# Redesigning a nanobody against a bacterial repressor

The target is HTH-type transcriptional repressor of iron proteins A, from Burkholderiales.

Target sequence: MPITSAIPLEFQAHDRPVDALAKDYPDGHVVRPHSHRRAQLMYASAGILEVRTDTSFWVIPPQRALWIPANVTHEVRMRGKVEMRTVYVDVERLGMAAPDVPVVIRVSALLRELILRAMSLPPDWAPRGKDALVIALLLEEVEWKSDSPLHLQVPRDARLRKIFDTYLTTPADPRSLQDWAVEVGASSRTLERRFMTEFGLPFREWRQQMRLLGALPLLGAGRPITQVALEVGYDTPSAFSTMFRRFMGVTPSEYLTRARGPE

Starting nanobody, numbered sequentially along its chain: QVQLVESGGGLVQAGGSLRLSCTASGYTSNILFMAWYRQAPGKERELVAAITRRGLAVYADSVKGRFTISRDNTKNTVSLQMDSLKPEDTAVYYCNALVRRGGSSKLDPFWGQGTQVTVSS

In silico complex, binder last:
Amino acid sequence: MPITSAIPLEFQAHDRPVDALAKDYPDGHVVRPHSHRRAQLMYASAGILEVRTDTSFWVIPPQRALWIPANVTHEVRMRGKVEMRTVYVDVERLGMAAPDVPVVIRVSALLRELILRAMSLPPDWAPRGKDALVIALLLEEVEWKSDSPLHLQVPRDARLRKIFDTYLTTPADPRSLQDWAVEVGASSRTLERRFMTEFGLPFREWRQQMRLLGALPLLGAGRPITQVALEVGYDTPSAFSTMFRRFMGVTPSEYLTRARGPE
Amino acid sequence: QVQLVESGGGLVQAGGSLRLSCTASGYTSNILFMAWYRQAPGKERELVAAITRRGLAVYADSVKGRFTISRDNTKNTVSLQMDSLKPEDTAVYYCNALVRRGGSSKLDPFWGQGTQVTVSS
Repeated sequence: MPITSAIPLEFQAHDRPVDALAKDYPDGHVVRPHSHRRAQLMYASAGILEVRTDTSFWVIPPQRALWIPANVTHEVRMRGKVEMRTVYVDVERLGMAAPDVPVVIRVSALLRELILRAMSLPPDWAPRGKDALVIALLLEEVEWKSDSPLHLQVPRDARLRKIFDTYLTTPADPRSLQDWAVEVGASSRTLERRFMTEFGLPFREWRQQMRLLGALPLLGAGRPITQVALEVGYDTPSAFSTMFRRFMGVTPSEYLTRARGPE
Repeated sequence: QVQLVESGGGLVQAGGSLRLSCTASGYTSNILFMAWYRQAPGKERELVAAITRRGLAVYADSVKGRFTISRDNTKNTVSLQMDSLKPEDTAVYYCNALVRRGGSSKLDPFWGQGTQVTVSS
């Protein structure tokens, strides 16, 4: 019968185990590769975050956050005007169970409000009473899950890196696996094997995921769904919506409605 | 709906100990945390301690080091071990649960009836 002993949020002297930071960035701003000793719950209440580590790439819309463990080097590129509302967490000091790899977090309506409320705490907030409750609730509302369509491996193979970088900037690129094989100087069979090794996906499925990631900033910028479909390489809005729903669980229209949060 | 039933209050001499218990029933899966508040005559109700499902706790400064909150998630029970009691701890102690309203950022508090703790000098 487990009885969980309390771990006080505030008891480690005057040094706070959780800090909040709000900062706005223009479209295209890049926060260069860096790391820090506290874990980060990286969230933008507006705009899209493109986050990269040596091994991984994420596109984080306002309905999601990215948990980044302590000492993981990461770079962030802003798509659209970004309202960064980030929380730094000293996991070891709190004795908190948390992943040691980056994880995409679903941001519930409650978690969103708690993150925003944490940004309003005074710089010298007292780690007791109501202010500490906000932080405790925020940390409690974070739910860890695996498997996200918003994450892709950054490939190590130079040929795959070329293809990867192309689809980051030009998601509609029409080249087939065979076209790419010629371009990078490999057989189609060899290239498909490299896709399976590096991404765990055949080229066709991998490309669909890259196109999904390319679509999110365009949708967030308010582009019509019909235009987004063409810009990411789909001949019809129906085909785009089918792919989008397969990955995201909702249609693009439903996704945009949910981007405002619950009413 | 969440119903809260408290137990464990009573009369104790200064320096003594008491253990309060509160059991939640109803829609307990949506409880974000459980807490103890207290209210002395003529004073506002104040937070004493709170604990989340994962064991993160908050304490009032006046009870830090003397009181320990704990939680049994399988029984939906929160307990408050109160040691080194002082006459200033005399109050009605209320169990509280903070529940997420479905599909919303709004939170609903539910309260127990309260249990009297009296610390004599």

All structures and changes in binding here are computed predictions, and none has been checked by experiment.

## Trial 1

Q: The binder's L56, in CDR2, rests against target L139, while G103, in CDR3, has no lasting contact. What do L56Y and G103D do?

A: The calculation favors the pair, which becomes the running best. Y56 reaches target I7, L9, A136, L139 and E140, while D103 only grazes target A109. Binder R100 loses target L110. The larger ring probably covers this mostly nonpolar patch better, though neither substitution is tested alone.

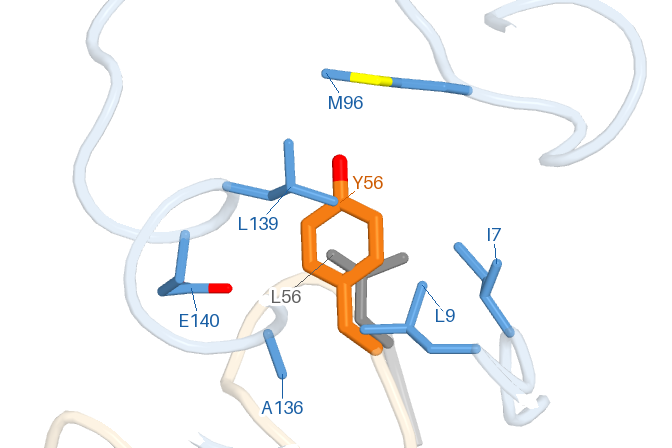
L56Y, with the old side chain gray, the new one orange, and target I7, L9, M96, A136, L139 and E140 blue. In every panel, a dashed line is a polar contact in that particular model; some don't hold up in repeat predictions, and the text doesn't count them.

## Trial 2

Q: Binder G55 shares a backbone hydrogen bond with target I7. How does G55Y fare?

A: It is less likely to bind, by the model, and is dropped. Y55 keeps the bond and adds contact with target T4, so the contacts do not explain the loss. Perhaps the loop needs a backbone shape that glycine adopts most easily.

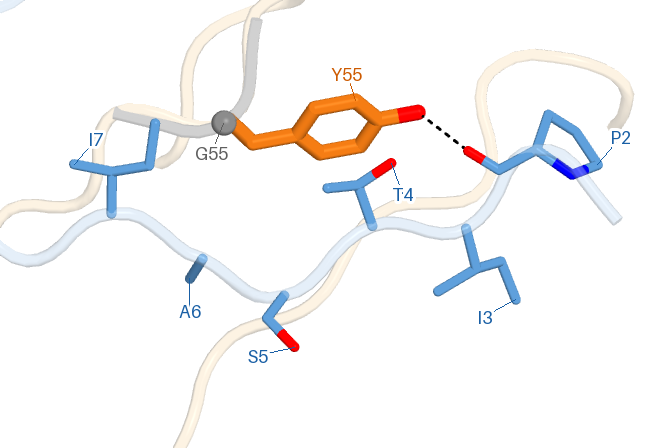
G55Y beside target residues P2 through I7.

## Trial 3

Q: Binder R53 brushes target E140, and Y56 spans the patch around target L139. What happens with R53Y and Y56W?

A: The calculation strongly disfavors them, and the running best stands. The binder cannot be placed reliably, so there are no new contacts to interpret, and either substitution could be responsible.

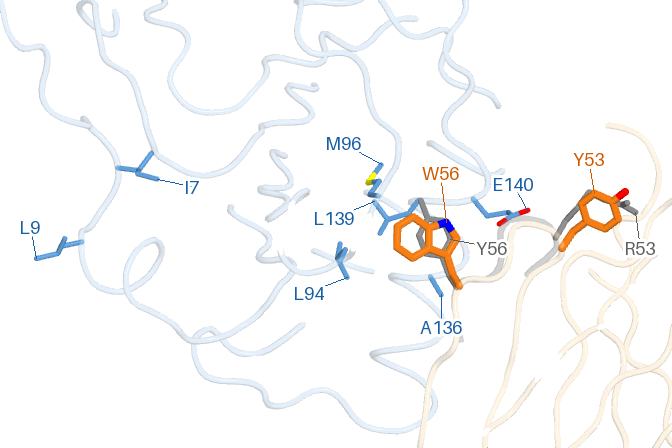
Y56W and R53Y with target I7, L9, L94, M96, A136, L139 and E140.

## Trial 4

Q: Binder R54 hydrogen-bonds to the target backbone at L139, E140 and V142, as G55 does at I7. What comes of R54K with G55F?

A: Predicted binding is about the same, and neither is kept. K54 retains the bonds to target E140 and V142, F55 keeps its backbone bond and meets target T4, and the backbone of binder R53 gains a bond to target E140. The substitutions could each be neutral, or they could cancel.

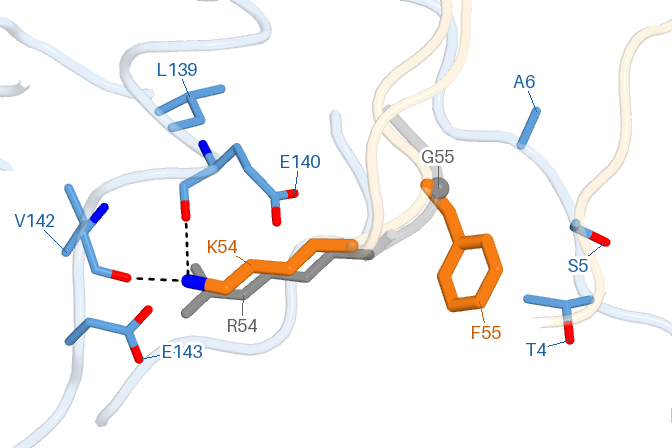
R54K and G55F near target T4, S5, A6, L139, E140 and V142.

## Trial 5

Q: Binder R53 makes only glancing contact with target E140. What does R53Y do alone?

A: By the model, it is far less likely to bind, so R53 stays. Y53 just skims target T4 and E140, which hardly explains so large a loss. Arginine's positive charge may suit the acidic surface nearby. This substitution could account for trial 3, leaving the effect of Y56W unknown.

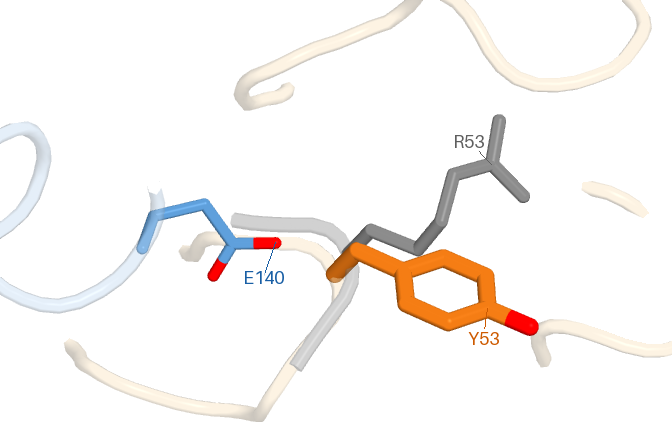
R53Y next to target E140.

## Trial 6

Q: Binder R54 lies against target E140 and bonds to the backbone there and at L139 and V142. How does R54K fare by itself?

A: It is favored by the calculation and joins the running best. K54 keeps the bonds to target E140 and V142 but loses the one to L139, so no added contact explains the gain. A more compact positive group may fit more easily. In hindsight, G55F probably offsets this benefit in trial 4.

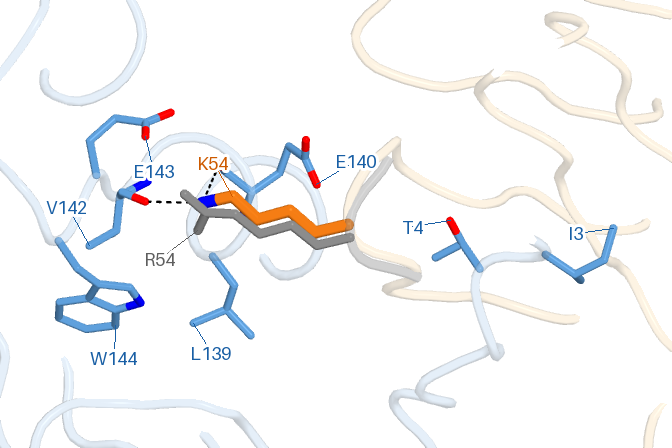
R54K among target I3, T4, L139, E140, V142, E143 and W144.

## Trial 7

Q: In the running best, binder G55 shows no persistent contact, while V58 sits against target R128, A132 and L133. What follows from G55T and V58A?

A: The pair is heavily disfavored by the calculation and discarded. No dependable structure of the complex emerges. Threonine may restrict the loop, and alanine may cover too little of the target helix, but their effects cannot be separated.

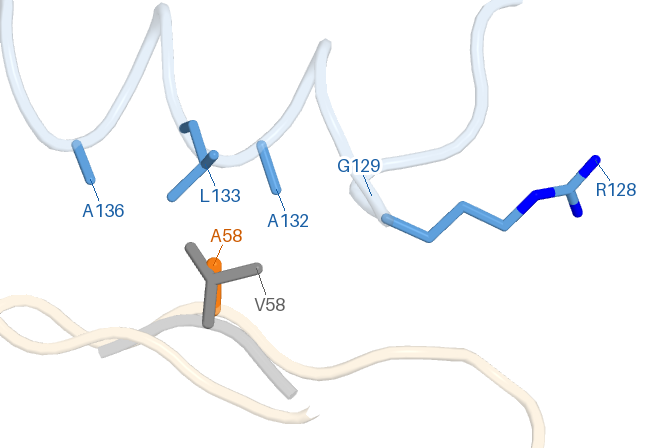
V58A facing target R128, G129, A132, L133 and A136.

## Trial 8

Q: Binder Y56 now touches target A136, L139 and E140, and binder D108 has no regular partner. What about Y56I with D108E?

A: The model rates this design less likely to bind, leaving the running best unchanged. I56 meets target L9, A136 and L139 but not E140, and E108 remains unengaged. Binder R53 and K54 gain hydrogen bonds to target E140 and L139, respectively. Losing tyrosine's reach seems the likelier cause, although D108E is not ruled out.

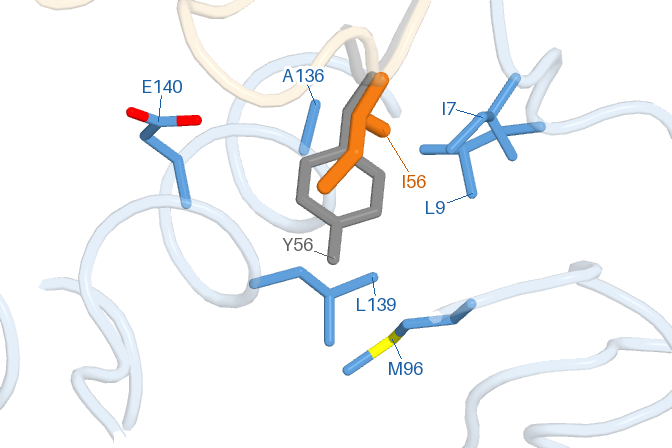
Y56I amid target I7, L9, M96, A136, L139 and E140.

## Trial 9

Q: Binder F33, in CDR1, leans on target L137, and S105, in CDR3, on target A109 and E113. What do F33L and S105A change?

A: Together they make binding more likely, by the model, and both enter the running best. Each keeps its partners, while binder L107 gains target L137 and binder V58 loses target R128. Leucine may leave room for L107, and alanine may suit a close fit better than a polar hydroxyl, but neither can be credited alone.

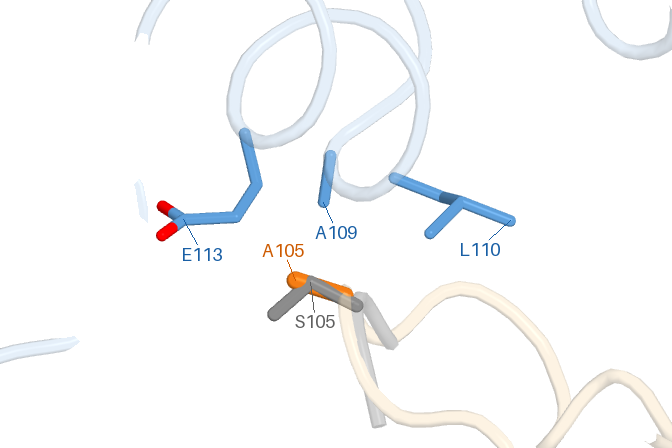
S105A against target A109, L110 and E113.

## Trial 10

Q: Binder G55 again shows its backbone bond to target I7, and V58 touches target A132. How do G55L and V58W fare?

A: Binding becomes much less likely in the model, and both are set aside. L55 loses the backbone bond, while W58 still meets only target A132. Binder Y56 loses target A136, though L33 gains target L133. Added bulk at either position may unsettle CDR2.

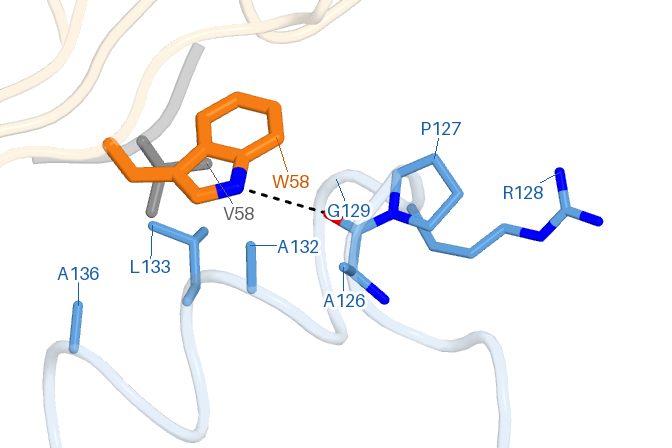
V58W near target P127, R128, G129, A132, L133 and A136.

## Trial 11

Q: Binder G55 bonds to target I7, and Y56 covers target I7, M96, A136, L139 and E140. What results from G55L with Y56K?

A: The calculation disfavors this by a wide margin, so the running best holds. Neither new residue keeps a stable contact, and the binder shifts. It picks up target L133 and L110, but binder L32, T52 and K54 each lose an interaction. A charge on a nonpolar patch and the loss of glycine could both contribute.

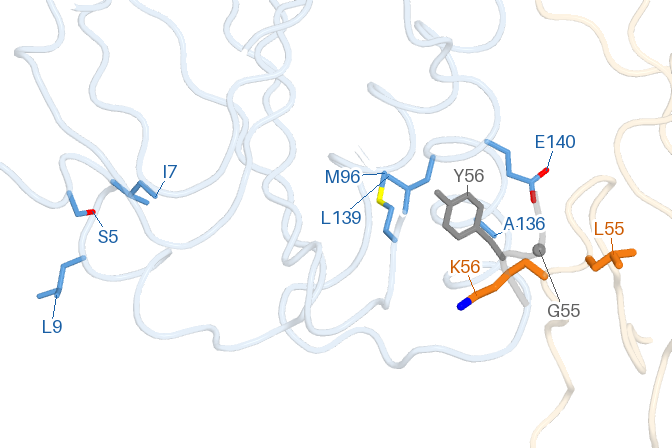
Y56K and G55L with target S5, I7, L9, M96, A136, L139 and E140.

## Trial 12

Q: Binder D103 lightly brushes target A109. What does D103S do?

A: The calculation sees little difference, and D103 stays. Serine makes the same faint contact, suggesting a tolerant position at the edge of the interface. That points toward L56Y as the source of the gain in trial 1, without proving it.

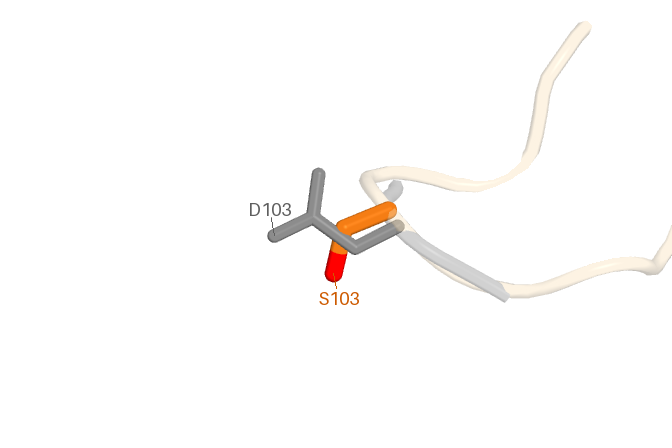
D103S, with no target residue near enough to draw.

## Trial 13

Q: Binder A57 pairs its backbone with those of target I7 and L9, and S104 skims target A109 and L110. What happens with A57I and S104T?

A: The design is about as likely to bind, by the model, and is not adopted. T104 behaves like serine, but I57 has no lasting contact, and binder L32 loses target L137. The contacts do not explain why these losses cost so little.

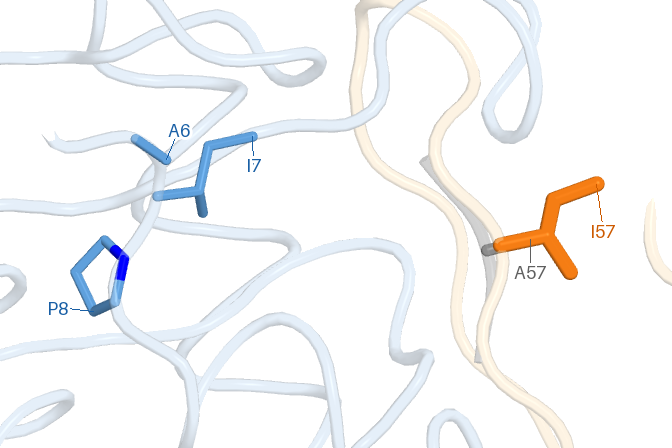
A57I alongside target A6, I7 and P8.

## Trial 14

Q: Binder L32 rests on target L137, and R100 forms a salt bridge with target E141. What is the effect of L32Y and R100Y?

A: They are strongly disfavored by the calculation, and neither is carried forward. The binder changes position, with both tyrosines touching target L110, and Y32 also meeting target E140 and hydrogen-bonding to E141. These contacts apparently cannot replace the salt bridge and the leucine-to-leucine fit, though which loss matters more is unknown.

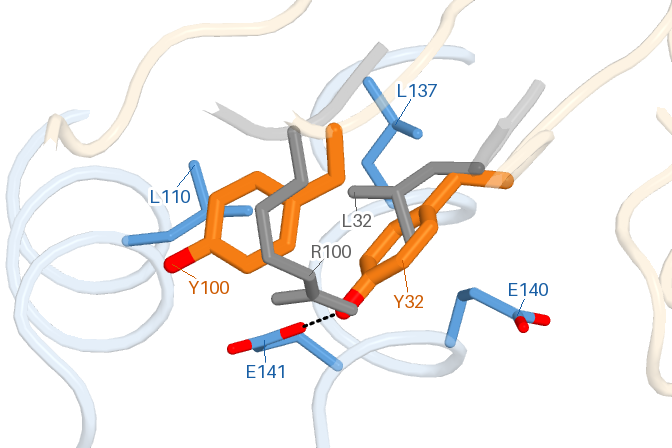
L32Y and R100Y with target L110, L137, E140 and E141.

## Trial 15

Q: Binder A57 holds target I7 and L9 through backbone hydrogen bonds. How does A57V compare?

A: Modelled binding is essentially level, so alanine remains. V57 makes no consistent contact. Binder V58 gains target R128 and G129, while binder K64 comes close to the similarly charged R128. These gains and losses may roughly balance.

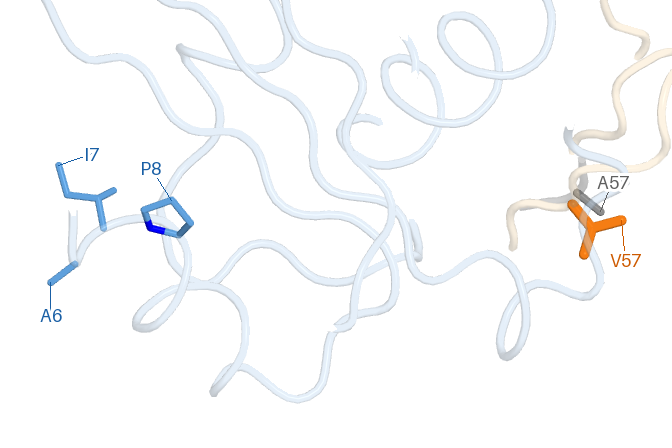
A57V beside target A6, I7 and P8.

## Trial 16

Q: Binder Y56 lies across target I7, M96, A136, L139 and E140. What does Y56H do?

A: The calculation disfavors it, and tyrosine stays. H56 touches only target L139, although binder L33 gains target L133. The smaller, more polar ring probably cannot span the patch as tyrosine does.

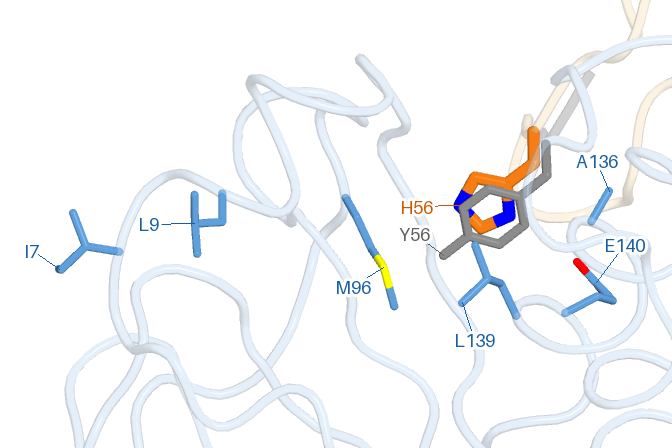
Y56H among target I7, L9, M96, A136, L139 and E140.

## What this target wants

The overall best is the design from trial 9, carrying F33L, R54K, L56Y, G103D and S105A. By the model, it is far more likely to bind than the start, and its interface is predicted with confidence.

Final sequence: QVQLVESGGGLVQAGGSLRLSCTASGYTSNILLMAWYRQAPGKERELVAAITRKGYAVYADSVKGRFTISRDNTKNTVSLQMDSLKPEDTAVYYCNALVRRGDSAKLDPFWGQGTQVTVSS

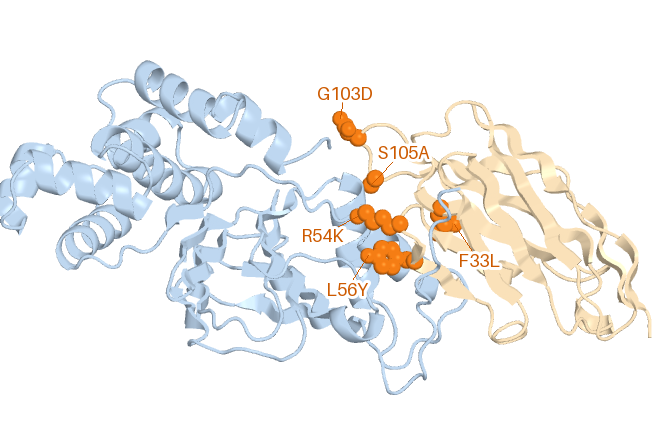
The whole final complex, with the target pale blue, the binder pale orange and side chains that differ from the start as orange spheres.

CDR2 carries much of the predicted interface, lying between the target's N-terminal loop and the helix bearing A136, L139 and E140. At binder position 56, the predictions favor tyrosine, whose broad ring can touch both. Histidine is disfavored there, as are the pairs containing isoleucine or lysine. Near target E140, which binder T52 also hydrogen-bonds, they favor arginine over tyrosine at 53 and lysine over arginine at 54. They also favor glycine at 55, where no design with a replacement improves on the running best.

Around this core, the predictions favor modest nonpolar side chains on the binder: L32 and L33 on target L137, V58 on target A132, A105 on target A109 and E113, and L107 on target L110 and L137. Binder R100 adds a salt bridge to target E141. This evidence is weaker, since L107 is never varied and the others change only in pairs. Binder positions 57, 103 and 104 appear to tolerate the substitutions tried.

The predictions argue against replacing the binder's G55, shrinking Y56 or trading positive charges near target E140 and E141 for aromatic rings. Extra contact alone is a poor guide: G55Y adds contact and is disfavored, while R54K gives up a hydrogen bond and is favored.